# A nanobody against the helix and strand of a DUF1818 protein

A glutamate stands out from a helix of the target, a DUF1818 family protein from unclassified Synechococcaceae, close to a β-strand whose backbone is available for pairing. The binder was a 125-residue nanobody directed at this site. All structures here were computed, and every binding outcome is a prediction drawn from them, not a measurement.

Target sequence: MSPESQAQSAALKQGSGWRVGYRPARIFPALVGSDRWGAELTDSEWQAFVQGLNSLEQGMREAETHLMQGESITLEHTTDELTLTATGDPSCYQLFLQLHTGRRVEGGWDPESVLPLMQAVKALIRAG

Starting nanobody, numbered sequentially along the chain: QVQLVESGGGSVQAGGSLRLSCAASGTTSIINLMGWFRQAPGKEREGVAALLTRGGLRYYADSVKGRFTVSLDNAKNTVYLQMNSLKPEDTALYYCAASRSSNIMDFIPGRIDYWGQGTQVTVSA

Backbone model:
Amino acid sequence: MSPESQAQSAALKQGSGWRVGYRPARIFPALVGSDRWGAELTDSEWQAFVQGLNSLEQGMREAETHLMQGESITLEHTTDELTLTATGDPSCYQLFLQLHTGRRVEGGWDPESVLPLMQAVKALIRAG
Amino acid sequence: QVQLVESGGGSVQAGGSLRLSCAASGTTSIINLMGWFRQAPGKEREGVAALLTRGGLRYYADSVKGRFTVSLDNAKNTVYLQMNSLKPEDTALYYCAASRSSNIMDFIPGRIDYWGQGTQVTVSA
């Protein structure tokens, strides 16, 4: 196994129902997805994805004080490059990605995968 | 001081589409949250869709998700509601609403600073 292979594999994080990776110096430095689908992202799409996760997390945190038990909310973060949609309650929501660029990928994450995914993204941002 | 003027309401058969517009005038720079409420006969006014005027964050009621799209033209200070796949239960008086709050969850009647006069949408079976 080459040193480059080991360094590249260290940039990939995954768990049940989710995976995310970032490797600098590529046209598509980022990979996001679940165990059944994946999308390679440009750096611009990656930055939009990270911004979208942060916006949705904050919105759901703000919703926590306004929702009754069992109530659901839908929040959407939309840019020219992608849409991220969060549906559910603040403690348990699913996430859905739609790329608007030429590849036009769509995919979702079940609620149990969302927090670990967000934590992994934050870890990748700190390492980069 | 902000004034909101709605347009685009009307009658359509189920499955049809309508596009509502809401033009904002006055000191619009203080507005951070805009969107739409609706009130059906005999029911309470409910939030339909909203957006922050900065950033990409948008809210949709569960009953309209996937069918309605809220958008903003900043140059015209105009918010739109594209309503597709309309159903009879979408029949209501639709109100444009705006708030100085930058919190998307403040899109509730008690936190709205400015209201339009409403535009009627009627969807027949």

The nanobody's G56 and R58 in CDR2, with framework Y60, made backbone hydrogen bonds to target T78, E76 and T74, respectively. Its Y59 lay against target I73 and L75, and its K65 against T74. From CDR3, N103 touched the helix glutamate, E62, while M105 spanned target E62, A63, H66 and I73.

Each round made substitutions in the incumbent, the best nanobody so far, and was judged against it.

## The strand and the neighboring helix

In round 1, R58Y + Y59A was predicted to destabilize the complex. R58 had paired with target E76 and leaned on T78, while Y59 had covered I73 and L75. Alanine offers little to such a hydrophobic patch, but the variant could not be placed reliably, so neither substitution could be singled out.

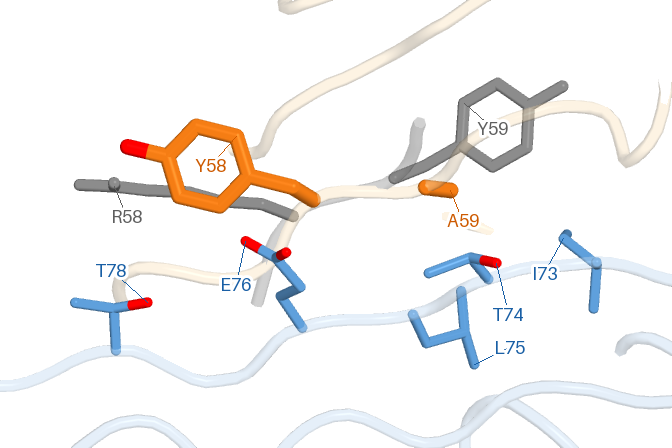
R58Y + Y59A near target I73, L75, E76 and T78, with old side chains in gray, new ones in orange and target residues in blue. In every panel, a dashed line is a polar contact in that particular model; the discussion ignores those that don't recur across predictions.

Round 2 introduced N103K, which was predicted to stabilize the complex greatly. Like the asparagine, the lysine rested against target E62. Its positive charge plausibly suited that acidic neighbor, although no salt bridge was modeled. Elsewhere, binder I104 gained a backbone hydrogen bond to E62, and L57 met target S55. This variant became the incumbent.

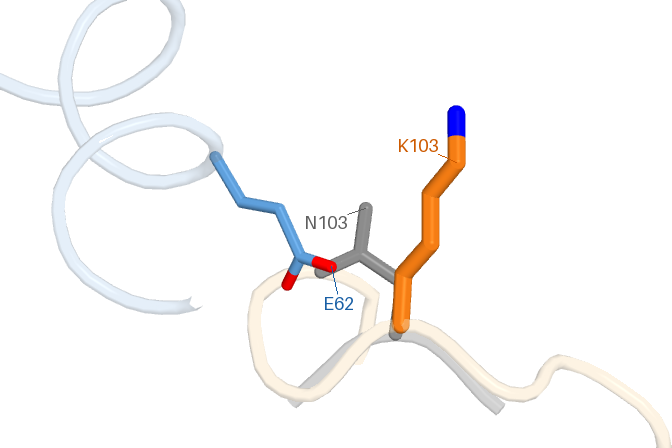
N103K beside target E62.

Y59I + I104H, in round 3, was predicted to destabilize the complex severely. It replaced the ring over target I73 and L75 along with the residue whose backbone bonded to E62. No dependable binding geometry emerged to show which mattered.

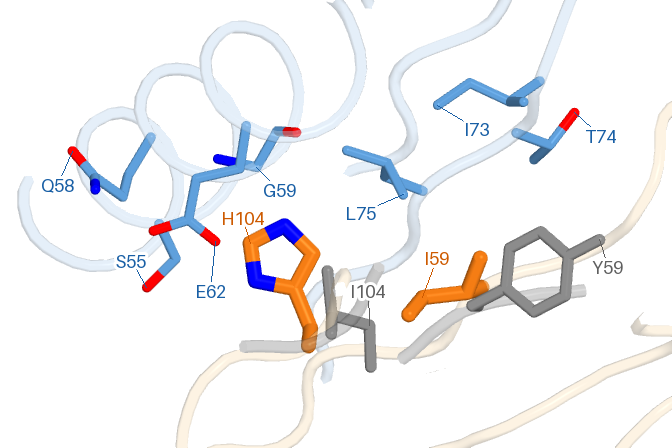
Y59I + I104H near target E62, I73 and L75.

Round 4 combined K103V + I104G, and the prediction was a large destabilization. Both positions had contacted target E62, and the new contacts were uncertain. Losing the charge and making the loop more flexible could each have contributed.

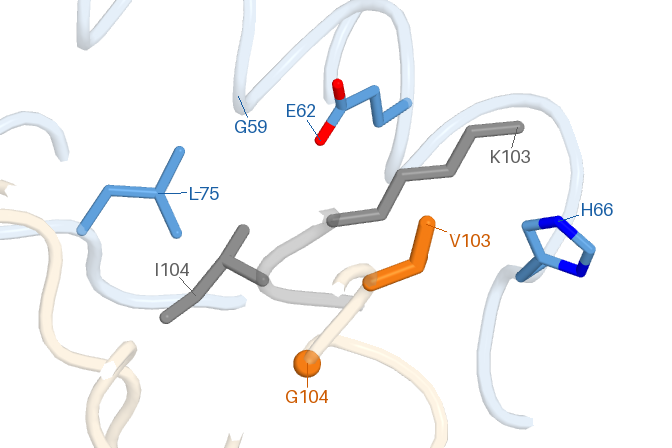
K103V + I104G near target E62, H66 and L75.

For Y59L + I104F in round 5, the complex was predicted to be much less stable. F104 kept the backbone bond to target E62 and added contact with target G59, E62 and L75. However, L59 reached L75 without I73, binder M105 also lost I73, and L57 left target S55. The added bulk on CDR3 apparently did not make up for uncovering I73.

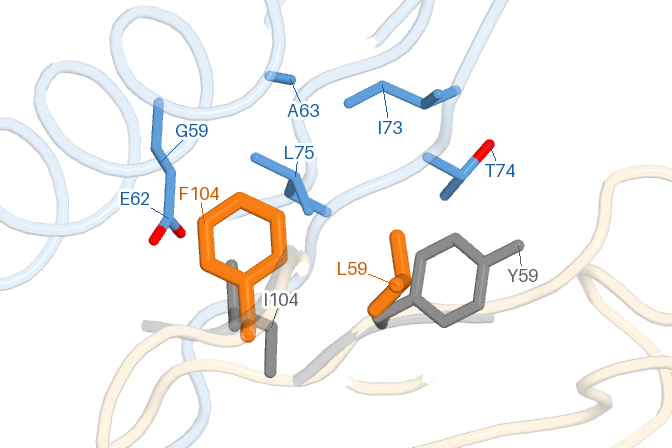
Y59L + I104F among target G59, E62, I73 and L75.

## The CDR2 turn and the glutamate contact

Round 6 tested L57F + R58Y, a pair predicted to destabilize the complex strongly. In the incumbent, L57 touched target S55, and R58 formed a salt bridge with E76 besides its backbone bond. Tyrosine cannot supply that charge, and the rings may have crowded the site, but the model was too uncertain to tell.

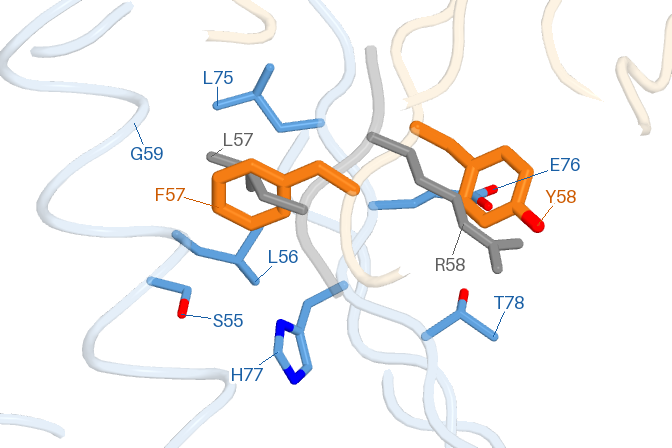
L57F + R58Y near target S55, E76 and T78.

With G55Y + G56D in round 7 came a large predicted loss of stability. Binder G55 had only grazed target Q51, whereas Y55 made a backbone hydrogen bond to H77, and I104 gained contact with L75. But D56 merely brushed the strand, losing the bond to T78, and the bonds from binder Y60 to T74 and I104 to E62 also vanished. Replacing both glycines probably distorted the turn and disturbed strand pairing.

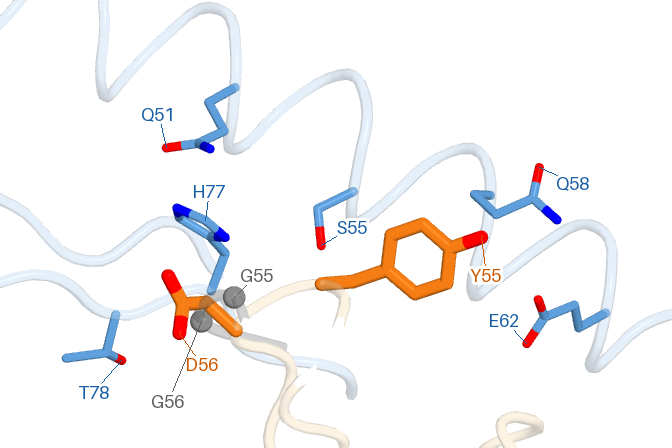
G55Y + G56D near target Q51, H77 and T78.

Round 8 made the single substitution K103H, which was predicted to destabilize the complex. Histidine stayed against target E62 and even added a hydrogen bond to it. Because histidine is mostly uncharged at neutral pH, the result suggested that lysine's charge or reach was worth more than that bond.

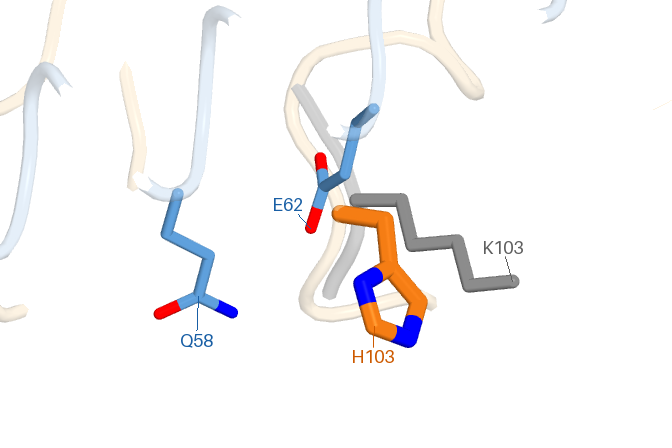
K103H beside target Q58 and E62.

L57V + R58N followed in round 9 and was predicted to leave the complex far less stable. The substitutions shortened the side chain touching target S55 and removed the charge facing E76. With no trustworthy placement of the variant, the cause remained open.

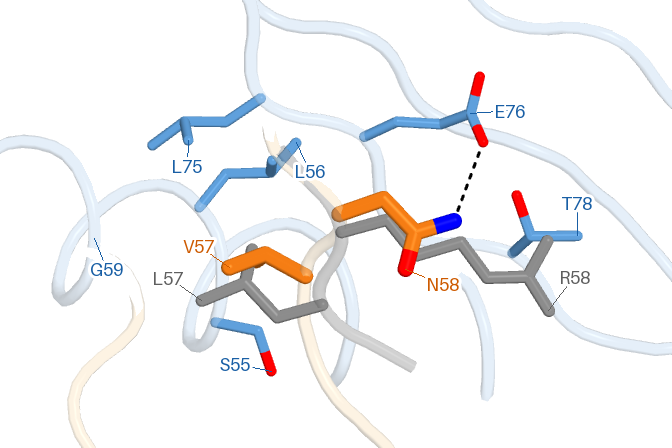
L57V + R58N near target S55, E76 and T78.

In round 10, G56T + K103N was predicted to destabilize the complex substantially. T56 preserved the backbone bond to target T78 and added both packing and a hydrogen bond with H77. N103 still touched E62, but binder I104 and M105 lost their contacts there, and Y59 lost L75. Undoing round 2 was a likely cause, though the threonine's own effect was not isolated.

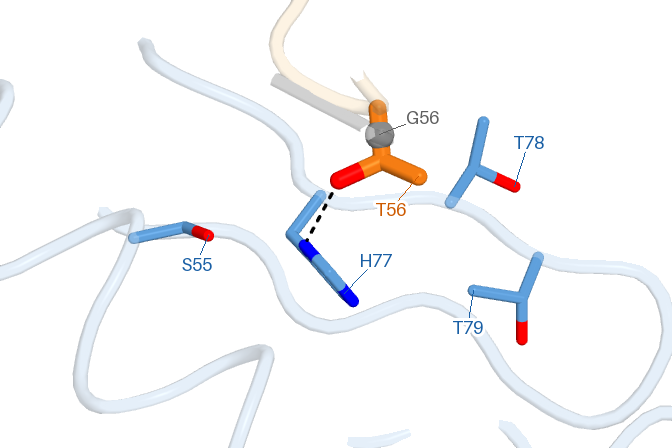
G56T near target S55, H77 and T78.

Round 11 brought G56P + R58K, predicted to stabilize the complex. Proline retained the backbone bond to target T78, which it can do through its carbonyl, and laid its ring against H77. K58 kept the backbone bond to E76 but gave up arginine's salt bridge and T78 contact. Binder K65 gained a hydrogen bond to target T87 and I104 reached L75, while M105 slipped off H66. Proline may have stiffened the turn in a shape suited to pairing, but the benefit could not be assigned to either substitution. Both entered the incumbent.

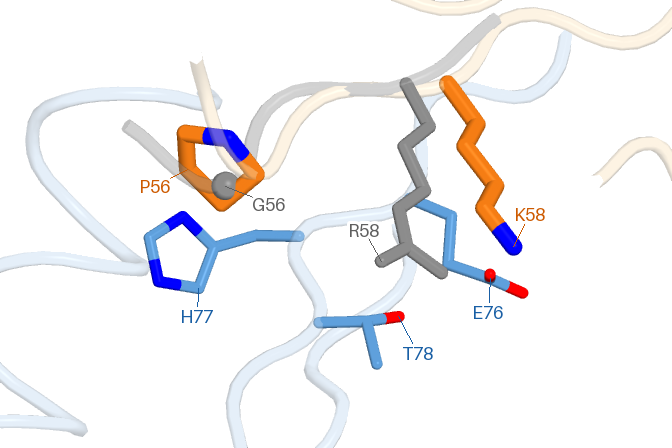
G56P + R58K along target E76, H77 and T78.

## Side chains between strand and helix

The round 12 pair, L57F + K103L, was predicted to destabilize the complex sharply. It enlarged the residue against target S55 and set an uncharged hydrocarbon beside E62. The latter seemed a poor chemical match, but the modeling gave no clear arrangement to examine.

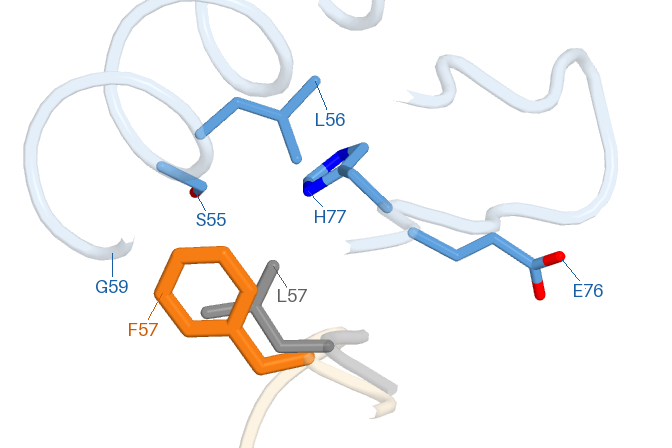
L57F near target S55, L56 and H77.

Round 13 tried L57F + I104F, with a predicted destabilization that was also large. L57 and I104 had touched target S55 and L75, respectively. Their aromatic replacements may have been too bulky, although their positions could not be established.

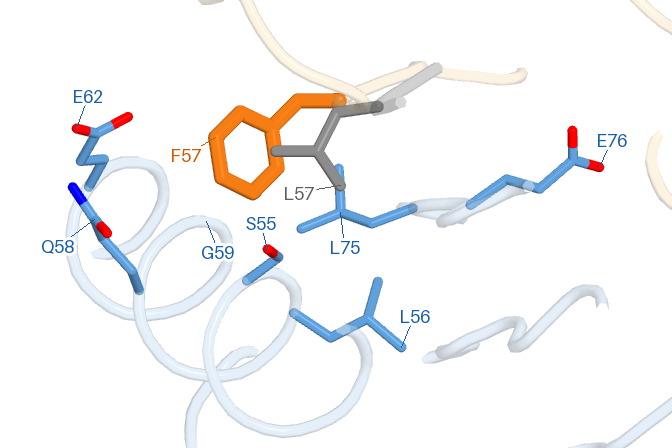
L57F near target S55, L56 and L75.

In round 14, L57F + Y59F was predicted to lower the stability of the complex greatly. The change over target I73 and L75 removed only a hydroxyl, so suspicion fell on the larger residue beside S55. Every variant carrying F57 had lacked a credible binding mode, though that substitution was never tested alone.

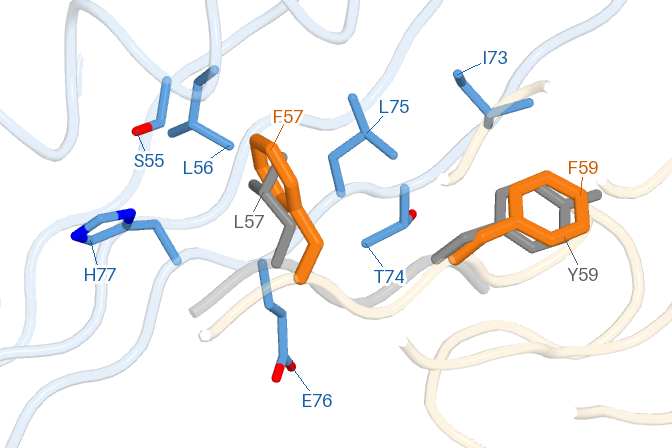
L57F + Y59F near target S55, I73 and L75.

Y59S, alone in round 15, was predicted to destabilize the complex. Where tyrosine had covered target I73 and L75, serine only skimmed T74 and L75. Binder I104 also lost L75, while M105 regained H66. A small polar side chain presumably left the hydrophobic patch underfilled.

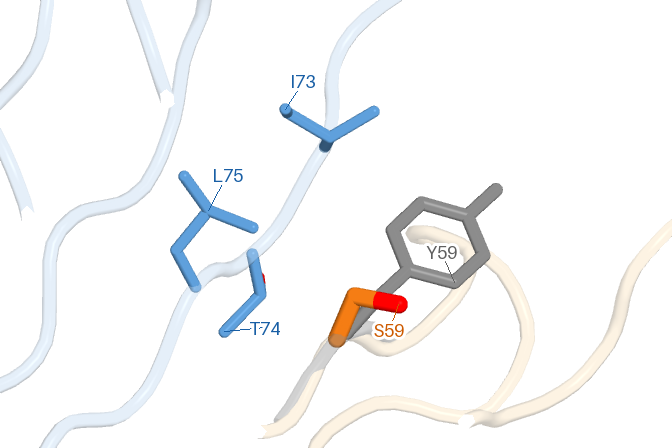
Y59S beside target I73, T74 and L75.

Round 16 substituted K103Y, and a large destabilization was predicted. Tyrosine still lay against target E62, and binder I104 lost L75. Together with the asparagine and histidine results, this implied that simply touching the glutamate was insufficient, and that a flexible, positive side chain suited it better.

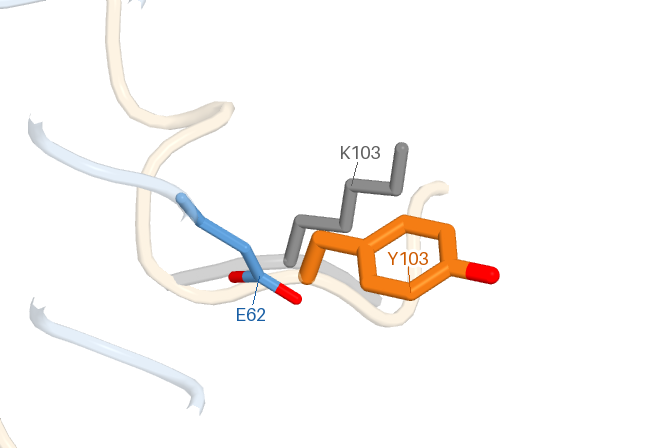
K103Y beside target E62.

In round 17, L33T + Y59F was predicted to stabilize the complex, and it became the incumbent. Phenylalanine covered target I73 and L75 as tyrosine had, suggesting that the hydroxyl was dispensable. Position 33 in CDR1 made no lasting target contact before or after, and binder I104 lost L75. These contacts did not explain the gain or show which substitution produced it.

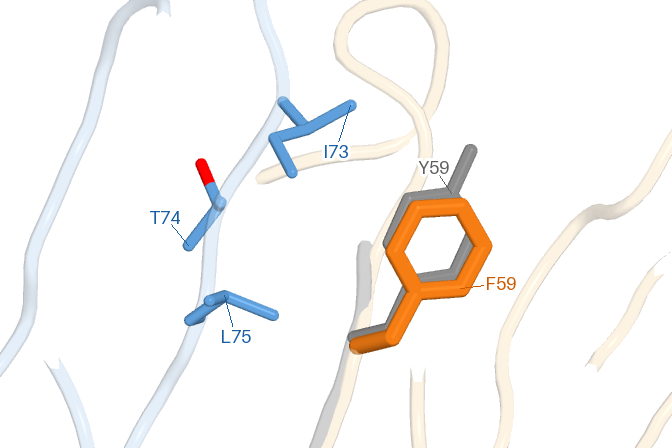
Y59F beside target I73, T74 and L75.

## The complete interface

The best design overall came from round 17 and carried L33T + G56P + R58K + Y59F + N103K. Its complex was predicted to be far more stable than the starting one, with a confidently modeled interface.

Final nanobody: QVQLVESGGGSVQAGGSLRLSCAASGTTSIINTMGWFRQAPGKEREGVAALLTRGPLKFYADSVKGRFTVSLDNAKNTVYLQMNSLKPEDTALYYCAASRSSKIMDFIPGRIDYWGQGTQVTVSA

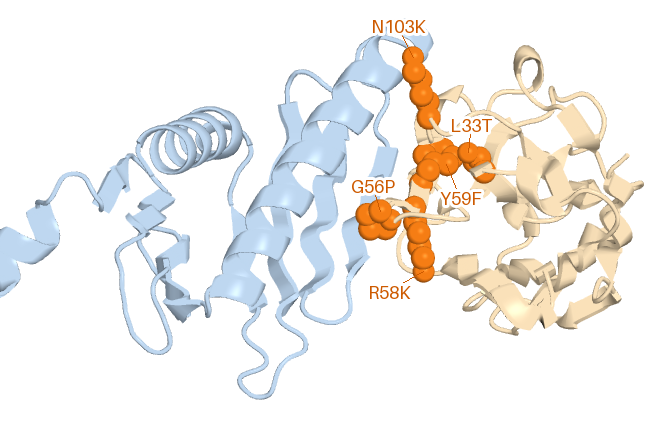
The final complex, with the target in pale blue, the nanobody in pale orange and side chains that differ from the start as orange spheres.

Along the strand, the predictions favored unbroken backbone pairing of binder positions 56, 58 and 60 with target T78, E76 and T74. Proline at 56 and lysine at 58 worked together there without a salt bridge. They also favored leucine at 57, which finally rested on target H77, and an aromatic ring at 59 over I73 and L75. Framework D62 and K65 extended the binder's footprint to target S72, T74 and T87.

On the helix, the predictions favored lysine at binder position 103 beside target E62, the clearest gain from a single substitution. Binder M105 supplied nonpolar contact with target E62, A63 and I73 and a backbone bond to H66, against which I108 also lay.

The predictions argued against neutral residues at binder position 103, small or aliphatic ones at 59, and turn substitutions that broke strand pairing. Replacing binder L57 or I104 was also disfavored, though only tested in combinations. New contacts tended not to help when the strand pairing, the cover over I73 or the lysine beside E62 was lost.